Biochemist: The target is UPF0473 protein GXX53_01210 from a Tissierellia bacterium: MRDKIVLLDEMGNEVEFEVVMKFGLDDSDYAVLLPVDDLENEMFLRFEIDENGKPILVPLDEYDKEYEVVKETYEEFKRERLQ

The starting antibody Fv is: VH: EVQLQQSGAELVKPGASVKLSCTASGFTHTLSPSHWVKQRPEQGLEWIGRINLRTGTKKYDPKFQGKATITADTSSNSAYLQLSSLTSEDTAVYYCSRNGLRYFMAYWGQGTLVTVSA VL: DIQMTQSPSSLSASLGGKVTITCKASQDVDNKLAWYQHKPGKGPRLLIHYASKLQPGIPSRFSGSGSGRDYSFSISNLEPEDIATYYCLQRGPPATFGGGTKLEIK

Structure prediction before any mutation:
């Protein structure tokens, strides 16, 4: 059973997600989430600490190389699990 | 509540430059990409480019390379579009937008009319 | 750039009717496609993301479907407030809009 989390969208609406995977890469920690109403479109986020020391999740920019590296890493882990 | 407020209309001469602004409020976090979109009179929407507020990296449609420069000021949650060497083809309404959580442009400003006239 | 061919460029329909608009991409966009409504004097409004997922607060009479290169958008039970221009967008990079469809209600 996958863990679930709730994030707010930019409108303040609660959106529920399943946590597919978490992993570290270099000096950062990442999460792969699936919206509970869309199990086909993975989202990739970085764990960060806000100015008050509270953990937050920040969506990766799919136009950036970081997104591609994290997505490739996820796909590699996913293939290893299926083996 | 999220709002994107754009600067007022501009009337400018050919060959000049103009800098448009877009200030966001109501976001729980200021790091989502900021985009600019052009609409000429009686024409469709054209994506110009975007800036990642976290990294400062920029992407442009090749059509706007050399015409448009996108910048941002994270402390004021603002993005800017500079248009250079203005011609009549630059007469348009320019919209700013911000990504939503799901990677699509979900929040839009009201638009800024730029008129290039001799 | 990915080319987006949107059809038709304009159409007219009756209140309570249904219209369908299509977009064809020059290559597979993997459902990374959105539909926007645009009215004069306002910014565009996101209606549908990921080809078929309705944005919160958008009436269910708007719908989208498709995959690969071929996408469709429909409005059922047309209302006067639906008078607008509609655009598809593949989100890139770089992002590309379709040419738009101007909807009138007769």
């Amino acid at each position: 059973m996958r863990d679930k989390i709730v994030l707010l969208d930019e409108m303040g609406n609660e959106v529920e997600f399943e946590v597919v995977m978490k992993f570290g890469l270099d000096d950062s920690d990442y999460a792969v989430l699936l919206p509970v109403d869309d199990l086909e479109n993975e989202m990739f986020l970085r764990f960060e600490i806000d100015e008050n020391g509270k953990p937050i999740l920040v969506p990766l920019d799919e136009y950036d190389k970081e997104y591609e590296v994290v997505k490739e890493t996820y796909e590699e882990f996913k293939r290893e699990r299926l083996q | 509540e999220v709002q994107l407020q754009q600067s007022g209309a501009e009337l400018v001469k050919p060959g000049a430059s103009v800098k448009l602004s877009c200030t966001a409020s109501g976001f729980t976090h200021t790091l989502s990409p900021s985009h600019w979109v052009k609409q000429r009179p009686e024409q469709g929407l054209e994506w110009i480019g975007r800036i990642n507020l976290r990294t400062g990296t920029k992407k442009y449609d090749p059509k706007f390379q050399g015409k448009a420069t996108i910048t941002a000021d994270t402390s004021s949650n603002s993005a800017y579009l500079q248009l250079s060497s203005l011609t009549s083809e630059d007469t348009a309404v320019y919209y700013c937008s911000r990504n939503g959580l799901r990677y699509f442009m979900a929040y839009w400003g009201q638009g800024t009319l730029v008129t290039v006239s001799a | 750039d990915i080319q987006m061919t949107q059809s038709p460029s304009s159409l007219s329909a009756s209140l309570g009717g249904k219209v369908t608009i299509t977009c064809k991409a020059s290559q597979d966009v993997d459902n990374k496609l959105a539909w926007y409504q645009h009215k004069p004097g306002k910014g565009p409004r996101l209606l549908i993301h990921y080809a078929s997922k309705l944005q919160p607060g958008i009436p269910s009479r708007f719908s989208g479907s498709g995959s690969g290169r071929d996408y469709s958008f429909s409005i059922s039970n047309l209302e006067p407030e639906d008078i607008a221009t509609y655009y598809c967008l593949q989100r890139g990079p770089p992002a590309t809009f379709g040419g738009g469809t101007k909807l009138e209600i007769k």

Structural biologist: Every structure and outcome here is computed, not measured.

Biochemist: Numbering each chain sequentially, take glutamate in place of VH Pro33, which grazes target Asp61. Is that a stronger or weaker candidate?

Structural biologist: Far weaker, the prediction says, with no reliable docking. A carboxylate beside Asp61 probably brings repulsion.

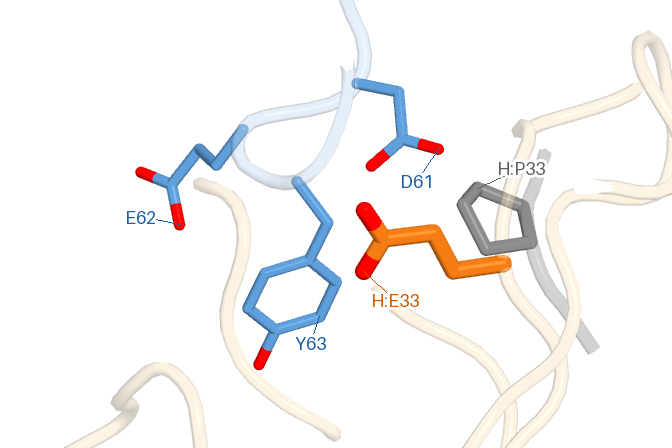
Glutamate in place of VH Pro33 near target Asp61 and Tyr63, with old side chains gray, new ones orange and target residues blue. Dashes in these pictures mark polar contacts in a single prediction; some don't hold up in repeat predictions, and the text doesn't count them.

Biochemist: VH Tyr103 rests on target Met43 and hydrogen-bonds to the Phe44 backbone; VL Tyr50 rests on target Asn41. Do asparagine and leucine in their respective places compromise recognition?

Structural biologist: Yes, predicted recognition drops, and the placement becomes uncertain. Losing either ring could matter.

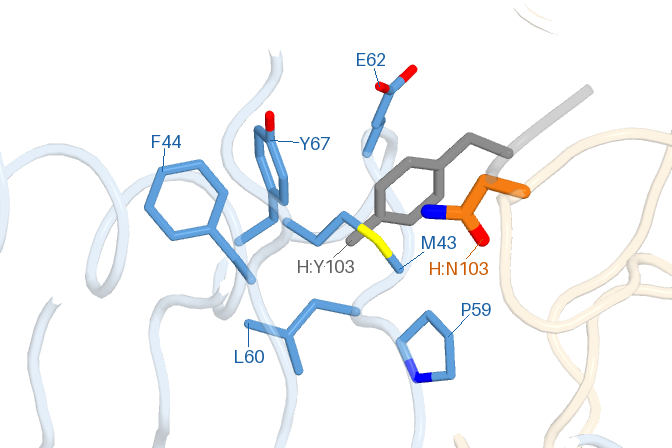
Asparagine in place of VH Tyr103, with target Met43 and Phe44.

Biochemist: Help me understand phenylalanine in place of VH His29, which brushes target Ile56 and Leu57, with threonine in place of VH Lys58, which has no lasting contact.

Structural biologist: Predicted recognition suffers badly, and no convincing complex forms. Those sparse contacts don't explain why.

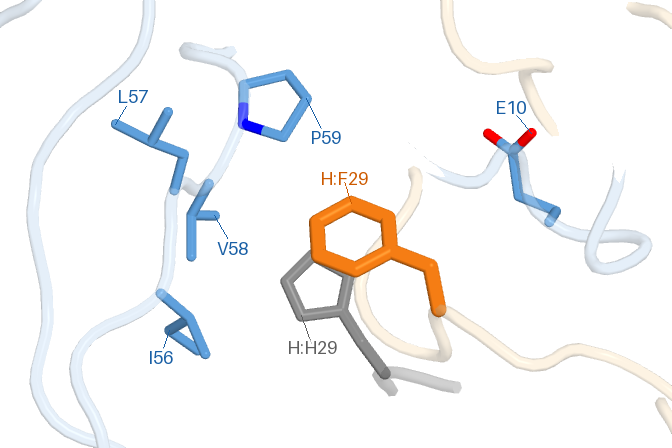
Phenylalanine in place of VH His29, with target Ile56 and Leu57.

Biochemist: VH Arg102 lies against target Pro35 and pairs with Asp37. VL Arg91 pairs with target Glu62, and its backbone hydrogen-bonds to Tyr63. With leucine and isoleucine in their respective places, stronger or weaker?

Structural biologist: Weaker, by prediction, with no dependable pose. Neither hydrocarbon can form a salt bridge, a likely cost on this acidic surface.

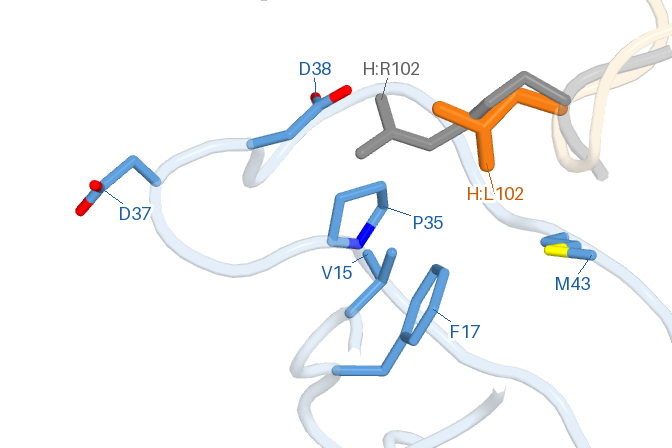
Leucine in place of VH Arg102, with target Pro35 and Asp37.

Biochemist: Does leucine alone in place of VH Tyr103 compromise recognition, given that tyrosine's contacts with target Met43 and Phe44?

Structural biologist: No, it is predicted to be about unchanged. Leucine skims target Pro59 and Leu60, while VL Lys32 gains a salt bridge to target Glu62. The tyrosine seems dispensable, but we keep the starting design.

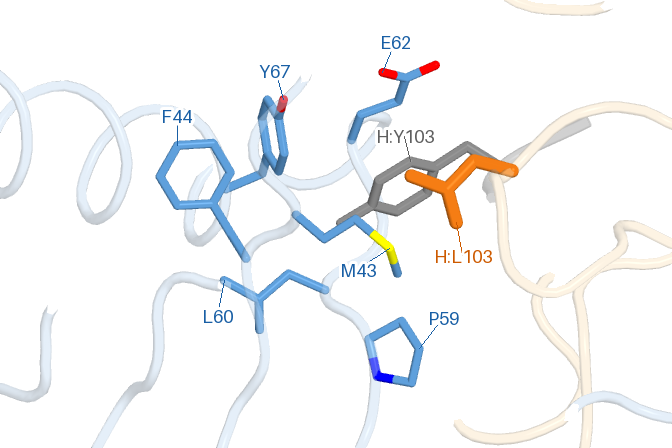
Leucine in place of VH Tyr103, with target Met43, Pro59 and Leu60.

Biochemist: What is the effect of tyrosine in place of VH Gly100, which grazes target Glu10, plus valine in place of VH Arg102, the partner of target Asp37?

Structural biologist: Modelled recognition falls sharply, without a trustworthy pose. The ring may crowd the loop, and valine cannot pair with Asp37; either could be responsible.

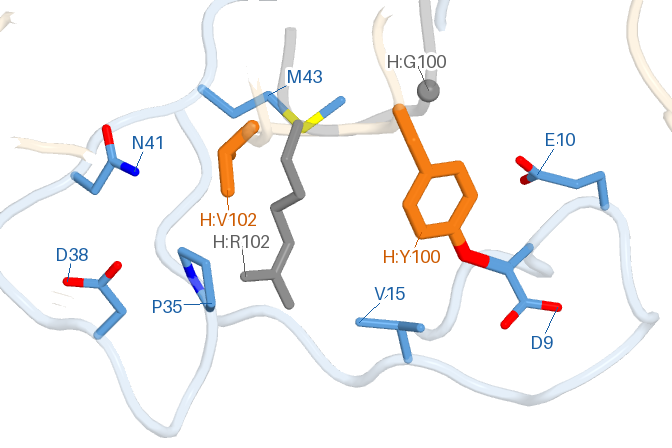
Tyrosine and valine in place of VH Gly100 and Arg102, with target Glu10 and Pro35.

Biochemist: VH Leu31 makes no consistent contact. Is serine in its place stronger or weaker?

Structural biologist: Neither; the predictions look equivalent. Serine just reaches target Val58, and a few contacts fade elsewhere, including VH Leu101 against target Asp9. Leucine apparently contributes little, and the starting design stays.

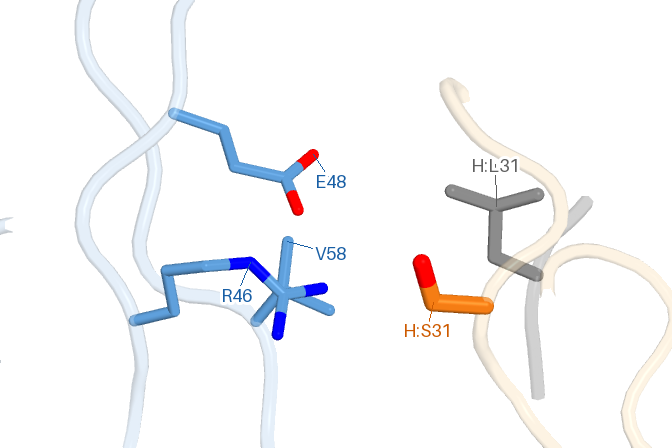
Serine in place of VH Leu31, with target Val58.

Biochemist: Does asparagine in place of VH Gly100, beside target Glu10, with leucine in place of VL Pro93, against target Tyr63, compromise recognition?

Structural biologist: No, predicted recognition improves, making this the current lead. Both keep similar contacts. VH Thr28 now hydrogen-bonds to the target's Glu10 backbone and touches Met11, and VH Arg54 meets target Val58, while VH Tyr103 lets go. The gain may come from a subtle reseating of the antibody.

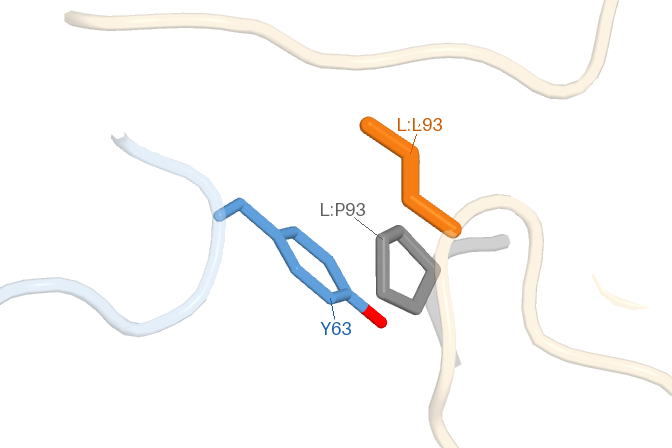
Leucine in place of VL Pro93, with target Tyr63.

Biochemist: Help me with aspartate, alanine and glycine in place of VH Asn99, Leu101 and Arg102, respectively, plus serine in place of VL Gly92. Asn99 brushes target Glu10, Leu101 nestles among target Asp9, Val15, Phe17 and Met43, and Arg102 pairs with target Asp37. Gly92's backbone bonds to target Tyr63.

Structural biologist: Predicted recognition suffers greatly, and docking is unresolved. Stripping hydrophobic packing and a salt bridge while adding acid near Glu10 could all contribute.

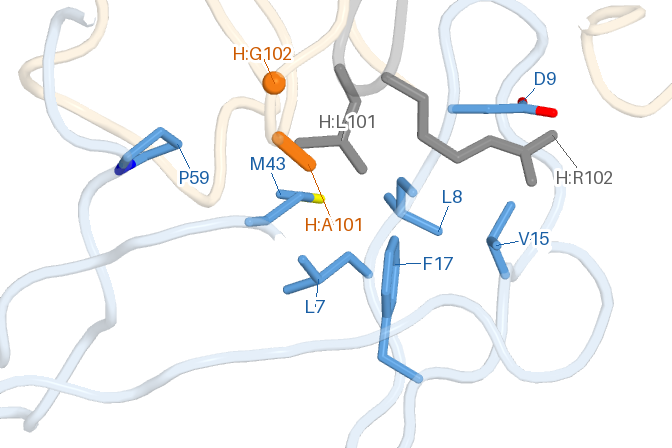
Alanine and glycine in place of VH Leu101 and Arg102, with target Val15, Phe17 and Met43.

Biochemist: And proline back in place of VL Leu93, which leans on target Tyr63: stronger or weaker?

Structural biologist: About equivalent, in the model. Proline also meets Tyr63, though VL Gly92 loses its hydrogen bond and VL Lys53 its salt bridge to target Asp38. That suggests VH Asn100 mattered more in the earlier gain. The current lead keeps leucine.

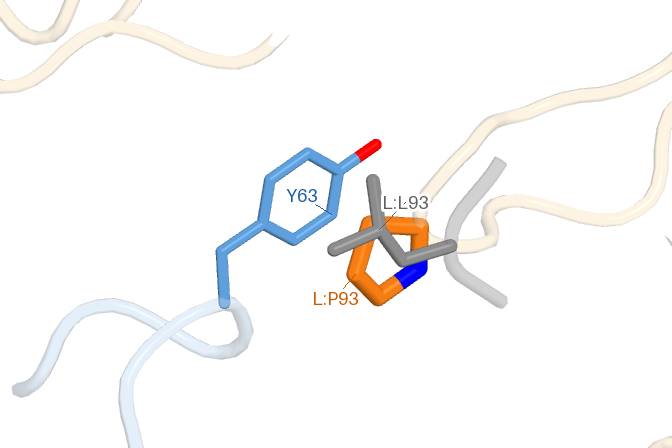
Proline in place of VL Leu93, with target Tyr63.

Biochemist: VH Asn52 hydrogen-bonds to target Asp61, and VL Arg91 pairs with target Glu62. Do leucine and serine in their respective places compromise recognition?

Structural biologist: Yes, severely in the prediction, with no settled pose. Neighbouring carboxylates lose their partners together, which plausibly explains it.

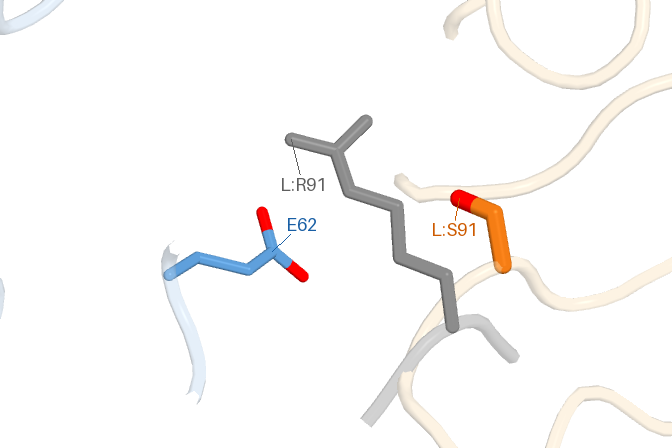
Serine in place of VL Arg91, with target Glu62.

Biochemist: What happens with alanine in place of VH Gly26, which skims target Glu10 and Met11, and aspartate in place of VL Gly92, whose backbone bonds to target Tyr63?

Structural biologist: Predicted recognition suffers. Alanine still grazes Glu10, but aspartate makes no stable contact. VH Trp47 and Lys59 come off Tyr63, and VH Thr28 off Met11. Acid may be unwelcome near that acidic target loop, though alanine could share the blame.

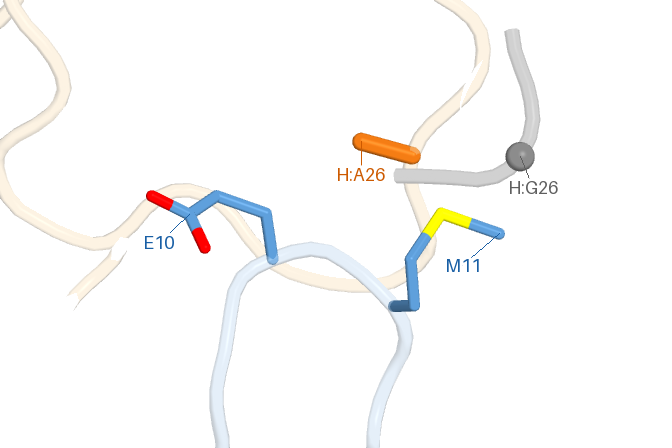
Alanine in place of VH Gly26 near target Glu10 and Met11, with the old binder laid onto the new pose.

Biochemist: Would arginine in place of VH Asn100, which lightly touches target Glu10, be stronger or weaker?

Structural biologist: Much weaker, the model suggests. Arginine forms a salt bridge with target Asp9, but VH Thr28 loses its hold on target Glu10 and Met11, and VH Leu101 leaves target Phe17. Its bulk probably displaces contacts worth more than the new charge pair.

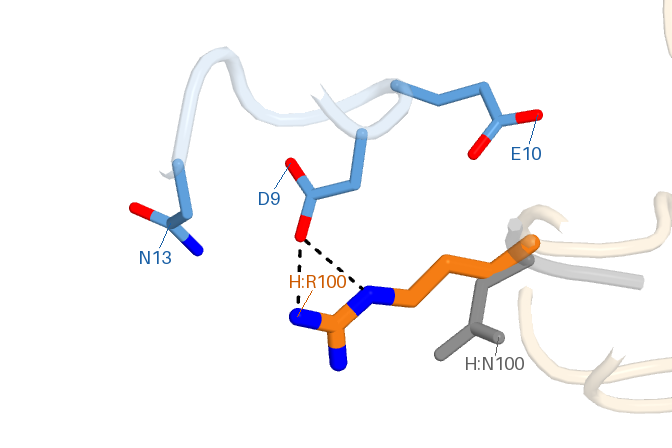
Arginine in place of VH Asn100, with target Asp9 and Glu10.

Biochemist: Does asparagine in place of VL Tyr50, which rests on target Asn41, compromise recognition?

Structural biologist: No, predicted recognition improves, and this becomes the current lead. Asparagine keeps the contact and adds a hydrogen bond to Asn41, so a compact amide seems to suit its amide neighbour. VH Thr28 also gains a bond to the target's Asp9 backbone, although VL Lys53 loses a salt bridge to target Glu40.

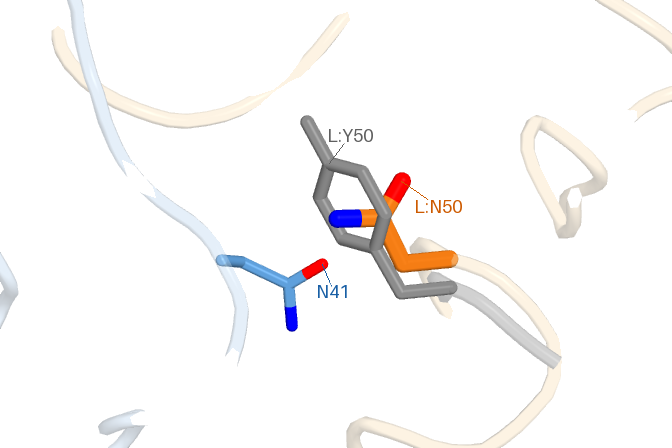
Asparagine in place of VL Tyr50, with target Asn41.

Biochemist: Help me understand arginine in place of VH Pro33, beside target Asp61, with tryptophan in place of VH Arg102, which now touches target Phe17 and Pro35 and pairs with Asp37.

Structural biologist: Computed recognition suffers heavily. Arg33 only brushes target Leu60 and Asp61. Tryptophan covers target Val15, Phe17, Pro35 and Met43, but the salt bridge disappears and VH Leu101 loses Val15 and Phe17. The ring may compete for leucine's patch, though losing proline could also hurt.

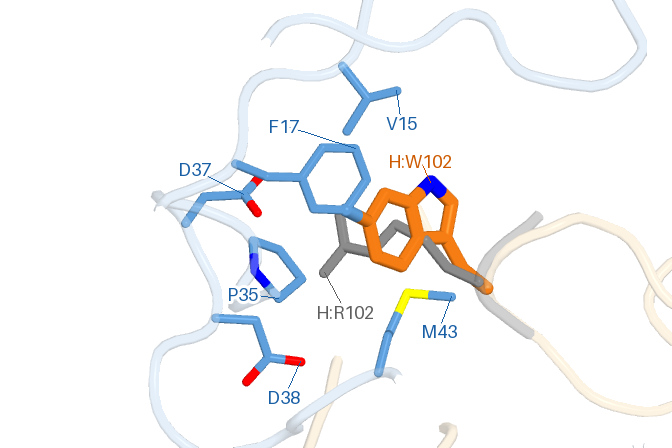
Tryptophan in place of VH Arg102, with target Val15, Phe17, Pro35 and Met43.

Biochemist: Take glycine in place of VH Phe27, which lies against target Glu10, and glutamate in place of VH Arg102, paired with target Asp37. Stronger or weaker?

Structural biologist: Far weaker, as predicted, with no credible docking. Glutamate would likely repel Asp37, and glycine removes the ring's packing.

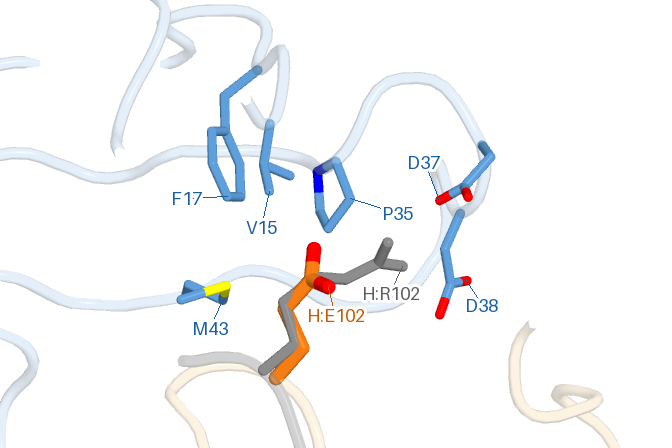
Glutamate in place of VH Arg102 near target Asp37, with the mutant laid onto the earlier design's pose.

Biochemist: In VH, consider phenylalanine in place of Leu31, aspartate in place of Thr57, glycine in place of Asn100 and leucine in place of Phe104. Leu31 has no regular partner, Thr57 grazes target Asp64, Asn100 grazes target Glu10, and Phe104 rests on target Tyr63. Is recognition compromised?

Structural biologist: No, it is predicted to improve, giving a new current lead. Phe31 settles on target Val58 and Pro59, while Gly100 and Leu104 keep their predecessors' contacts. Asp57 sits near the like-charged Asp64, and VH Asn52 switches its hydrogen bond from target Asp61 to Asp64. The added hydrophobic packing is a plausible reason, but no mutant isolates it.

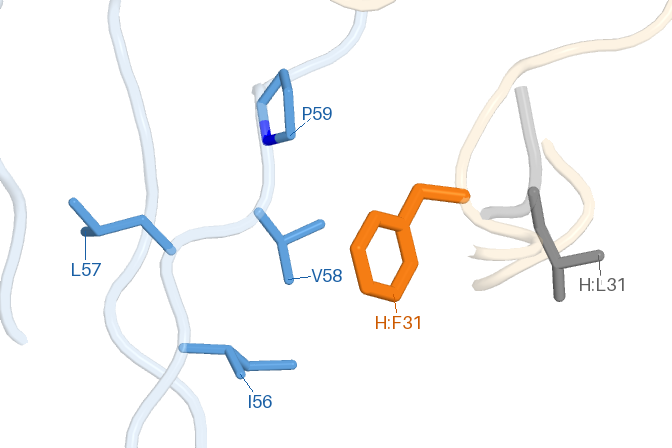
Phenylalanine in place of VH Leu31, with target Val58 and Pro59.

Biochemist: Which design is best overall?

Structural biologist: That last mutant, predicted to be far better than the start, with a confidently modelled interface. It carries VH Phe31, Asp57 and Leu104, and VL Asn50 and Leu93: VH: EVQLQQSGAELVKPGASVKLSCTASGFTHTFSPSHWVKQRPEQGLEWIGRINLRTGDKKYDPKFQGKATITADTSSNSAYLQLSSLTSEDTAVYYCSRNGLRYLMAYWGQGTLVTVSA VL: DIQMTQSPSSLSASLGGKVTITCKASQDVDNKLAWYQHKPGKGPRLLIHNASKLQPGIPSRFSGSGSGRDYSFSISNLEPEDIATYYCLQRGLPATFGGGTKLEIK

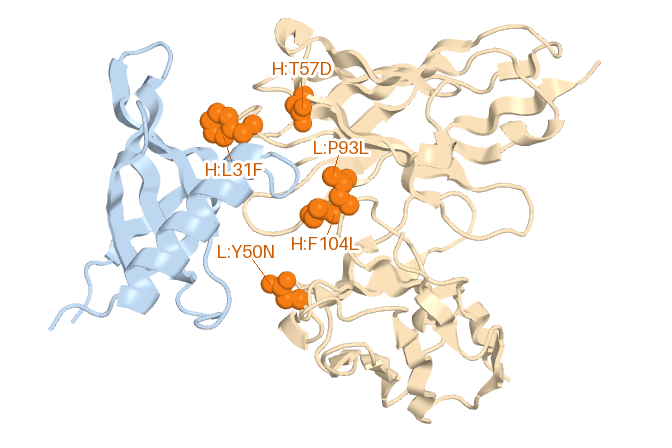
The final complex, with the target pale blue, the binder pale orange and side chains differing from the start as orange spheres.

Biochemist: So what does this target want from a binder?

Structural biologist: The predictions favor positive charges facing its acids: VH Arg102 at target Asp37, VL Arg91 at Glu62, and VH Arg50 at Asp61 and Asp64. Every mutant replacing Arg102 or Arg91 fares worse, though always with other mutations present.

They also favor hydrophobic packing: VH Leu101 on target Phe17 and Met43, VH Phe31 on Val58 and Pro59, and VH Trp47, VH Leu104 and VL Leu93 around Tyr63. VH Thr28 supplies hydrogen bonds to the target's Asp9 and Glu10 backbone, and a small amide at VL 50 suits target Asn41.

They favor keeping proline at VH 33 and glycine or asparagine at VH 100. Avoid bulk at VH 100, even when it offers a salt bridge, and be wary of new acids facing the target's carboxylates, although VH Asp57 is tolerated in combination.